Client: The target is the laminin IV type A domain of Caenorhabditis elegans laminin subunit alpha lam-3.

Target sequence: QSDLVWQQMYAEDRRAVFQEPWEFYTKKHNINLLREKPSHFNSYPTDATPLYWPLPSTMLGDRTASYNGFLRFKIWNEDNRRGLHGIRPDQQYFRHFPQVIIFGNNRIELEHIPMEINDDGIYKIRLHESEWRVRHSPELTLTRKQMMVALQDTQGIYIRGTYTYPARGDAINIQEVSLDVAVPESKIVAGLSTTKAIGVEK

Starting minibinder: MEPGDLFEADMDMPDGIVEAFINVKSEDKIVVILLKDDDTVIFEITREELNELLEESGALDKLVRIKE

In silico complex, binder last:
Amino acid sequence: QSDLVWQQMYAEDRRAVFQEPWEFYTKKHNINLLREKPSHFNSYPTDATPLYWPLPSTMLGDRTASYNGFLRFKIWNEDNRRGLHGIRPDQQYFRHFPQVIIFGNNRIELEHIPMEINDDGIYKIRLHESEWRVRHSPELTLTRKQMMVALQDTQGIYIRGTYTYPARGDAINIQEVSLDVAVPESKIVAGLSTTKAIGVEK
Amino acid sequence: MEPGDLFEADMDMPDGIVEAFINVKSEDKIVVILLKDDDTVIFEITREELNELLEESGALDKLVRIKE
């Protein structure tokens, strides 16, 4: 719905085995996983909450050009190669935790919680305030300003890596991670024409 | 305004009022994001070009710095 020209930023494919001691694995491979804390309506022990894989630092920082674009990734379990089809998460476990977390400037944290189980494991998540909420405060509606603040100085982007409770022995692949980045209009095109500023230049 | 600042404003454009976010990356590198309905336009412009845009859109005195 936009005339923007999109480029893609890519992250390397990751194979992650979410087994204990996971903390030992992250130190050895210089990977700092995030363990989500319980939210409302859950009683899971702290060590049973999902683990999240961080996107590389090259995808962080000023991501305002990704506004209204997509974060895409594919997740599948090595056991059956059917994406997430062979994984049967507890419905409340699945819905209580986000699929993606964005840490913006120190004060703003956003979450994207899945509406449905995506059996094929292919995700296309729009960076638009209508699909996100403030992390740990699901009653708040996200404003465009909040989305832009989070994107202006993105400190972390995390993708959920564990889908079962308890998450033992899962070999989860996170692949084809890409982030849309808009190409700004050229200075010649943006050279003071207000008509061009609307994106209706023909 | 200084690098790292983010501003918002309503701009009076030929096709009506649009919402703008102004992301100051450096003194002469400013990214302006214009939003109306489902349309998004992104420009990378200089400080001088920004001042002209703000004057022409009636937003020069109406910038709001977003505090974060």
């Amino acid at each position: 719905q936009s005339d923007l020209v999109w480029q893609q930023m890519y992250a390397e494919d990751r194979r992650a085995v979410f087994q204990e001691p996971w903390e030992f694995y992250t130190k050895k491979h210089n990977i700092n996983l995030l363990r989500e804390k319980p939210s409302h309506f859950n009683s899971y022990p702290t060590d049973a909450t999902p683990l999240y894989w961080p996107l590389p630092s090259t995808m962080l920082g000023d991501r305002t050009a990704s506004y209204n674009g997509f974060l895409r990734f594919k997740i599948w379990n090595e056991d059956n190669r059917r994406g997430l089809h062979g994984i049967r998460p507890d419905q409340q476990y699945f819905r209580h935790f986000p699929q993606v977390i964005i840490f913006g400037n120190n004060r703003i944290e956003l979450e994207h919680i899945p509406m449905e189980i995506n059996d094929d494991g292919i995700y296309k998540i729009r960076l638009h305030e209508s699909e996100w909420r403030v992390r740990h405060s699901p009653e708040l509606t996200l404003t465009r300003k909040q989305m832009m603040v989070a994107l202006q100085d993105t400190q972390g982007i995390y993708i959920r890596g564990t889908y079962t409770y308890p998450a033992r022995g899962d070999a989860i692949n996170i692949q084809e991670v890409s982030l849309d980045v808009a190409v700004p209009e050229s200075k010649i095109v943006a050279g003071l024409s207000t008509t061009k500023a609307i994106g209706v230049e023909k | 305004m200084e690098p790292g600042d983010l501003f918002e404003a309503d701009m009076d454009m030929p096709d009506g009022i649009v919402e703008a976010f102004i992301n100051v990356k450096s003194e002469d590198k400013i990214v302006v994001i214009l939003l109306k309905d489902d349309d998004t336009v992104i420009f990378e412009i200089t400080r001088e070009e920004l001042n002209e845009l703000l004057e022409e859109s009636g937003a020069l005195d109406k910038l709001v710095r977003i505090k974060e």

Consultant: Every structure and effect on binding here is predicted, not measured.

Client: Consider N23S, V41L and E52Y in the binder. Asn23 hydrogen-bonds to target Asp62, Thr64 and Gln152, Val41 rests on target Ile198, and Glu52 has no steady partner. Do they raise, lower or preserve predicted binding?

Consultant: They lower it, so the start remains the working design. Leu41 meets target Ala197 and Tyr52 reaches target Lys202, but the binder shifts and Ser23 misses target Thr64. Serine may be too short to bridge the same partners.

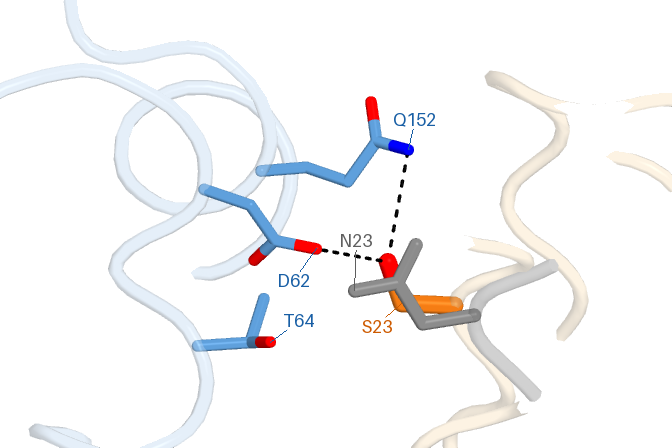
N23S beside target Asp62, Thr64 and Gln152, with the old side chain gray, the new orange and target residues blue. Only one of the repeated predictions is pictured each time, with dashes for its possible hydrogen bonds; the text goes by what most predictions agree on, which may be fewer bonds.

Client: Would M13F and I42V tighten or loosen the grip? Met13 grazes target Thr194, while Ile42 sits against target Leu4, Ala65 and Pro184.

Consultant: Probably loosen it, by the prediction, so neither stays. Phe13 finds target Ala197 and Ile198, and Val42 trades target Ala65 for Ala182. The binder moves, but the contacts offer no clear cause.

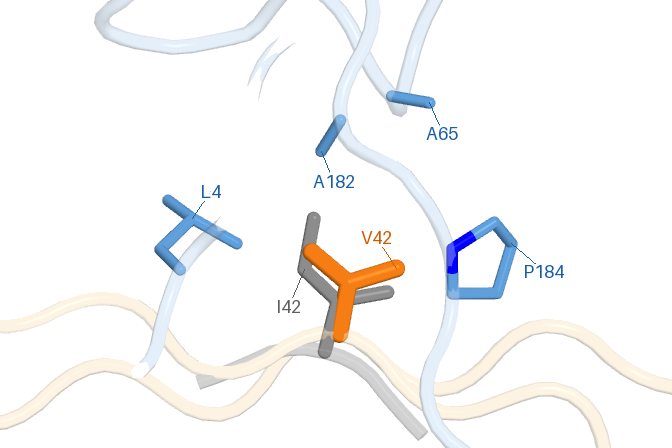
I42V among target Leu4, Ala65, Ala182 and Pro184.

Client: Would D38Y, D39R and E49V help or hurt? Asp38 touches target Gln1, Asp39 brushes it, and Glu49 skims target Lys187.

Consultant: They are predicted to hurt and are dropped. Arg39 bonds to target Gln1 and Val49 meets target Ile188, but Tyr38 has no steady partner. The binder shifts, taking its Ile42 off target Pro184, which may outweigh the gains.

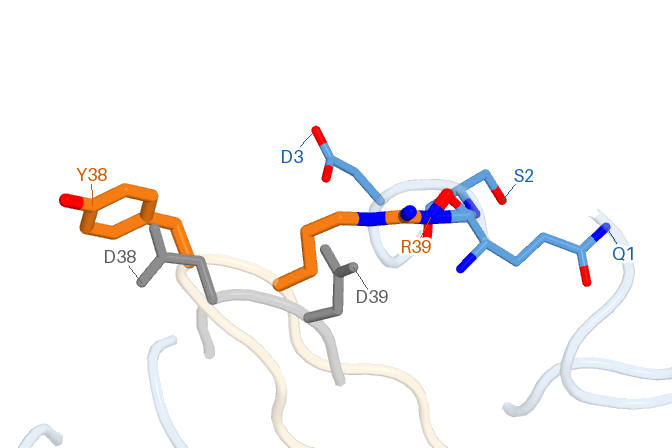
D39R and D38Y near target Gln1, Ser2 and Asp3.

Client: Where does the D5S, V41E, F43Y mutant land relative to the working design? Asp5 grazes target Gln152, Val41 touches target Ile198, and Phe43 lies against target Glu185 and Ala190.

Consultant: Above it in the predictions, so it becomes the working design. Ser5 and Glu41 hardly touch the target, while Tyr43 lies against target Glu185 and Ile188. A ring with a polar tip may suit that mixed surface, though no replacement can be credited alone.

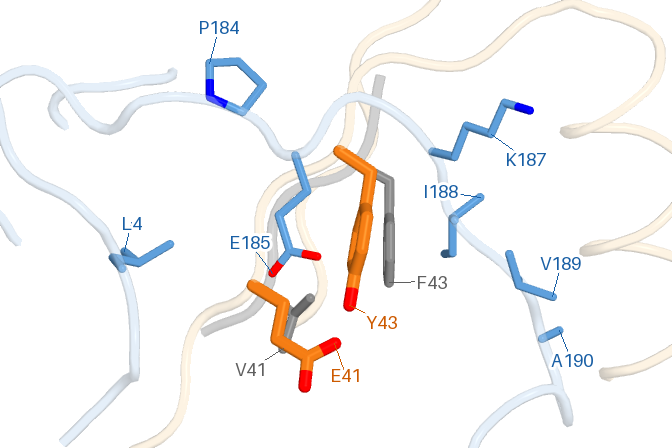
F43Y and V41E with target Leu4, Glu185, Ile188 and Ala190.

Client: In which direction do F21L and Y43F push binding? Phe21 covers target Arg144, Lys145 and Met148, and Tyr43 touches target Glu185 and Ile188.

Consultant: Sharply downward, as modelled, so both are discarded. Phe43 adds target Leu192, but Leu21 keeps only Met148, and binder Glu8 loses its salt bridge to target Lys145. Reduced coverage of that target helix may contribute.

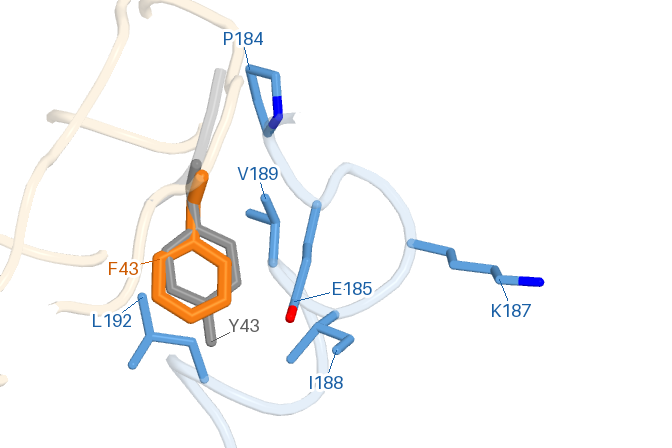
Y43F beside target Glu185, Ile188 and Leu192.

Client: Consider I33L, T40D and E41I. Ile33 contacts target Thr64 and Met148, Thr40 touches target Leu4, and Glu41 brushes it. Do they raise, lower or preserve binding?

Consultant: They roughly preserve predicted binding, and the working design stands. Leu33 keeps the same partners, Asp40 hydrogen-bonds to target Asn68, and Ile41 meets target Thr194. Position 33 seems to accept a similar hydrophobic side chain.

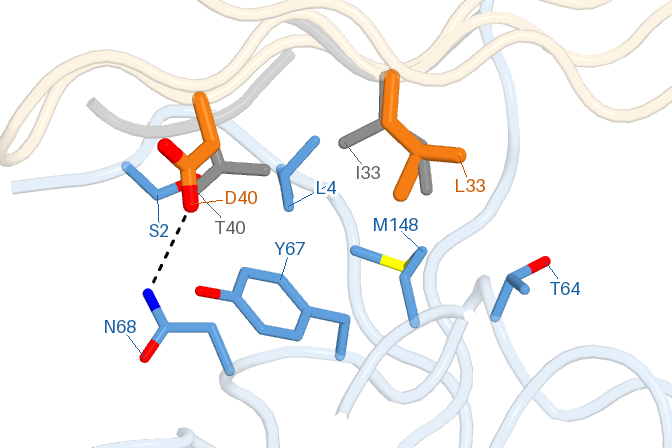
T40D and I33L with target Leu4, Thr64, Asn68 and Met148.

Client: Would E19Q, K25A and I42Y tighten or loosen the grip? Glu19 and Lys25 form salt bridges with target Arg144 and Asp62 respectively, and Ile42 touches target Ala65 and Pro184.

Consultant: Loosen it, in the model, so none stays. Tyr42 adds target Leu4 and Ala182, but Gln19 only hydrogen-bonds to Arg144, and Ala25 scarcely reaches Asp62. Losing the charge pairs is a plausible cost.

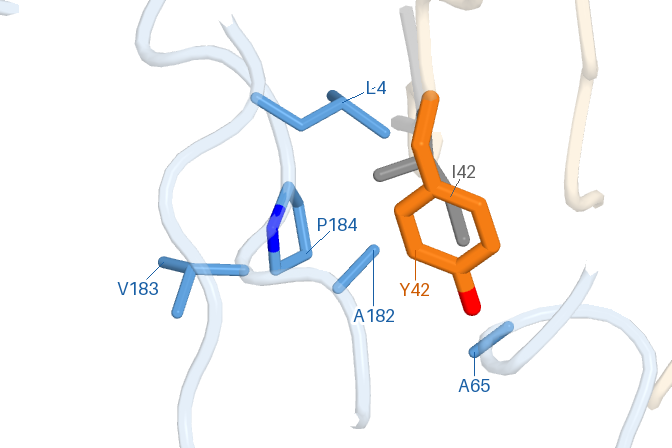
I42Y among target Leu4, Ala65, Ala182 and Pro184.

Client: Would T40Q, E44R and I66D help or hurt? Thr40 touches target Leu4, Glu44 pairs backbones with target Glu185, and Ile66 rests on target Lys145 and Val149.

Consultant: Hurt, by the prediction, so they are dropped. Gln40 bonds to target Gln1, Tyr67 and Asn68, and Arg44 retains the backbone pairing. Asp66 forms a salt bridge with Lys145, but both it and binder Leu6 leave target Val149, a nonpolar spot that probably suits a charge poorly.

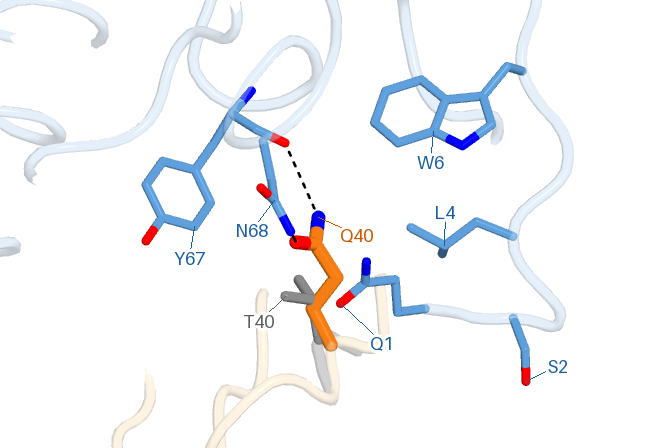
T40Q near target Gln1, Leu4, Tyr67 and Asn68.

Client: Where does the K25I, Y43F mutant land? Lys25 pairs with target Asp62, and Tyr43 touches target Glu185 and Ile188.

Consultant: Far below the working design in predicted binding, so it is set aside. Phe43 keeps those partners and adds target Lys187, but Ile25 barely reaches Asp62, and binder Asn23 loses target Gln152. The missing positive charge may matter, though it is not isolated.

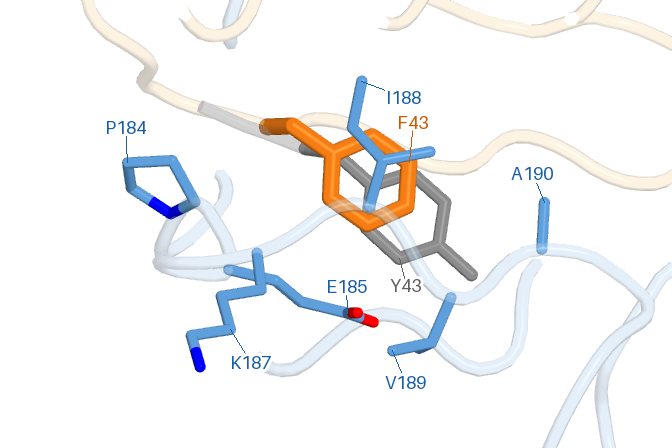
Y43F beside target Glu185, Lys187 and Ile188.

Client: In which direction do M13F, V31L and I42V push binding? Met13 and Val31 lack steady partners, and Ile42 touches target Ala65 and Pro184.

Consultant: Slightly upward, as computed, and all three carry forward. Phe13 grazes target Leu192, Leu31 reaches target Ala65 and Pro184, and Val42 contacts target Leu4, Ala182 and Pro184. Leucine may fill room that valine leaves. That could explain why M13F and I42V seemed worse earlier, although the background also differs.

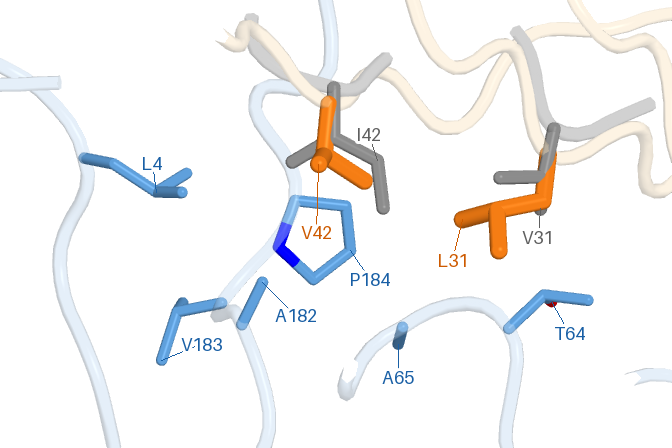
I42V and V31L with target Leu4, Ala65, Ala182 and Pro184.

Client: Consider L35V and E41Q. Leu35 sits against target Tyr67 and Arg144, and Glu41 now has no steady partner. Do they raise, lower or preserve binding?

Consultant: They raise predicted binding slightly and join the working design. Val35 keeps the same neighbors, and Gln41 touches target Ile198. A neutral amide may sit more comfortably than an acid beside that hydrophobic residue, but either replacement could be responsible.

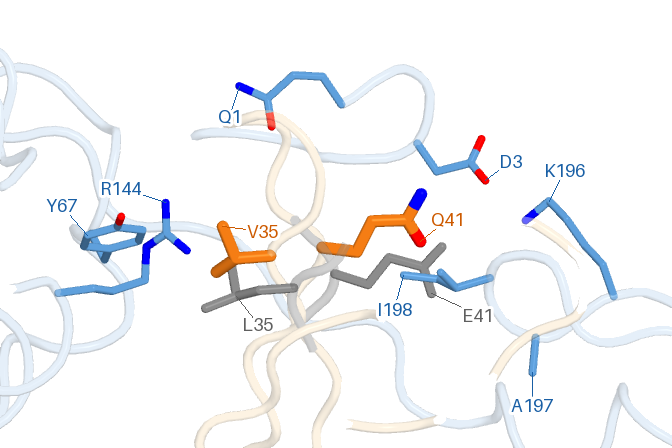
E41Q and L35V with target Tyr67, Arg144 and Ile198.

Client: Would L6F, E49V and K67H tighten or loosen the grip? Leu6 touches target Met148, Val149 and Gln152, Glu49 meets target Val189, and Lys67 contacts target Asn105 and Gln152.

Consultant: Neither, the prediction suggests, so the working design stays. Phe6 trades Val149 for target Thr64, Val49 grazes target Leu192, and the His67 backbone bonds to target Asn106. Hydrogen bonds to Gln152 disappear, perhaps offset by a salt bridge from binder Asp15 to target Lys202.

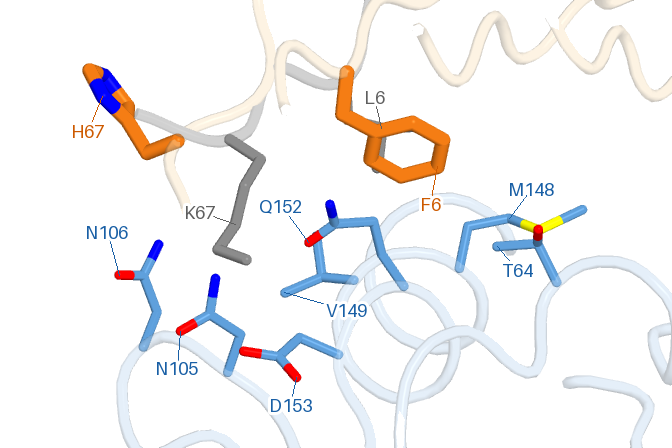
L6F and K67H near target Thr64, Asn106, Met148 and Gln152.

Client: Would F21L and Y43F help or hurt in this background? Phe21 still covers target Arg144, Lys145 and Met148, and Tyr43 touches target Glu185 and Ile188.

Consultant: Neither, really, as modelled, and they are not kept. Leu21 holds Arg144 as well as Met148 this time, and Phe43 touches target Glu185 and Lys187. The same pair fared far worse before, so its cost apparently depends on the surrounding sequence.

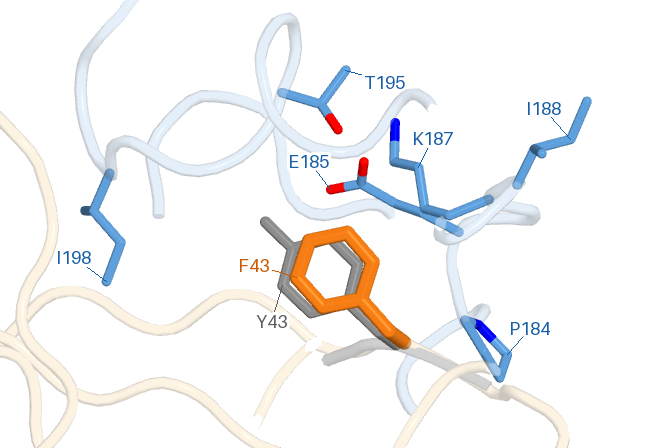
Y43F near target Glu185, Lys187 and Ile188.

Client: Where does the F21D, D38T, I66W mutant land? Phe21 has those same partners, the Asp38 backbone bonds to target Asn68, and Ile66 touches target Lys145 and Val149.

Consultant: Below the working design in the predictions, so it is dropped. Thr38 and Trp66 retain the old contacts. Asp21 gains a salt bridge with target Arg144 but leaves Lys145, and placing a charge against target Met148 is probably costly.

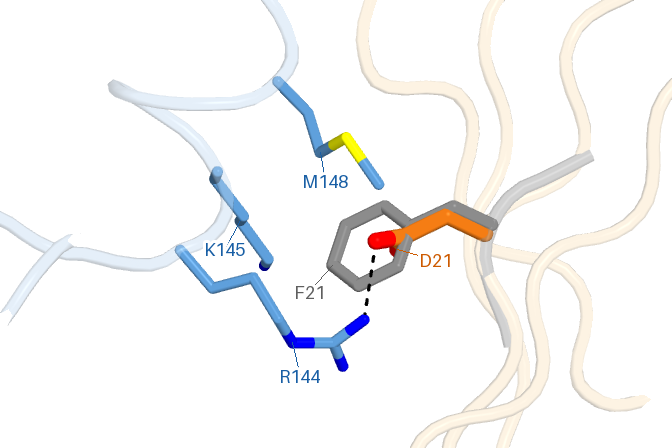
F21D beside target Arg144, Lys145 and Met148.

Client: In which direction do F21Y, L34W and V42N push binding? Phe21 covers the same helix, Leu34 grazes target Ile198, and Val42 touches target Leu4, Ala182 and Pro184.

Consultant: Nowhere much; predicted binding stays put, as does the working design. Tyr21 and Asn42 keep their predecessors' partners, and Trp34 lies against target Leu192 and Ile198. That gain may balance losses such as binder Glu8's salt bridge with target Lys145.

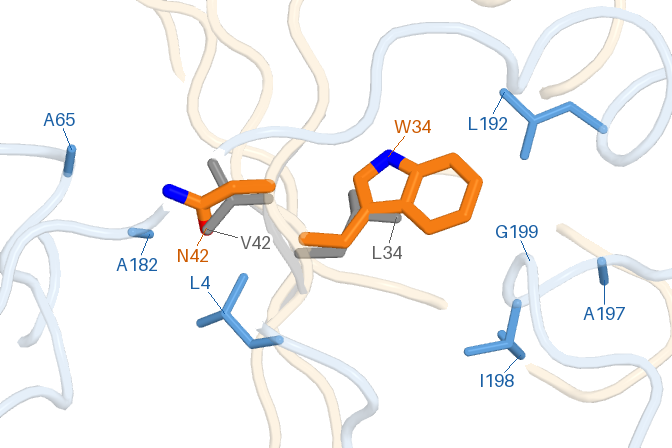
V42N and L34W with target Leu4, Ala182, Leu192 and Ile198.

Client: Which design ranks best overall?

Consultant: The one carrying D5S, M13F, V31L, L35V, V41Q, I42V and F43Y. It is predicted to bind far better than the start, with a confidently modelled interface.

Its sequence: MEPGSLFEADMDFPDGIVEAFINVKSEDKILVILVKDDDTQVYEITREELNELLEESGALDKLVRIKE

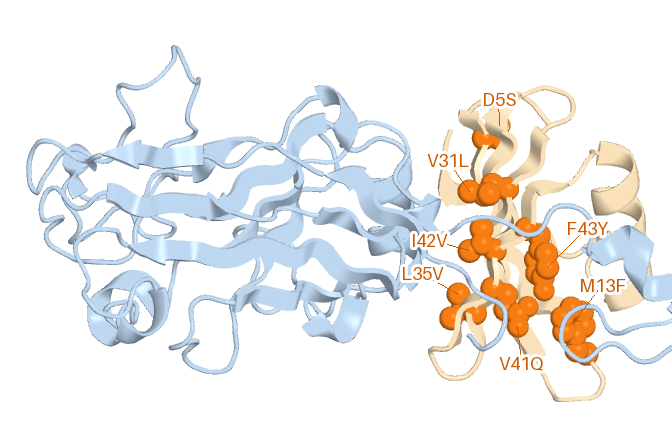
The final complex, with the target pale blue, the binder pale orange and side chains that differ from the start as orange spheres.

Client: What does this target want from a binder?

Consultant: The predictions favor nonpolar cover over the target helix bearing Met148 and Val149, supplied by binder Leu6, Phe21, Ile33 and Ile66. A ring looks safest at 21, since leucine is tolerated in only one background. Around that patch, they favor binder Glu8, Glu19 and Lys25 pairing with target Lys145, Arg144 and Asp62 respectively, and binder Asn23 bonding to target Asp62, Thr64 and Gln152.

Binder positions 42 and 44 pair backbones with target Glu185. Nearby, the favored binder combination is a compact Val42 with Leu31, Val35, neutral Gln41 and Tyr43.

Because the replacements come in groups, the cautions are inferences: avoid acids at binder positions 21 and 66, a shorter side chain at 23, and removing the charges at 19 and 25. Extra contacts at the edges often fail to make up for losses in the core.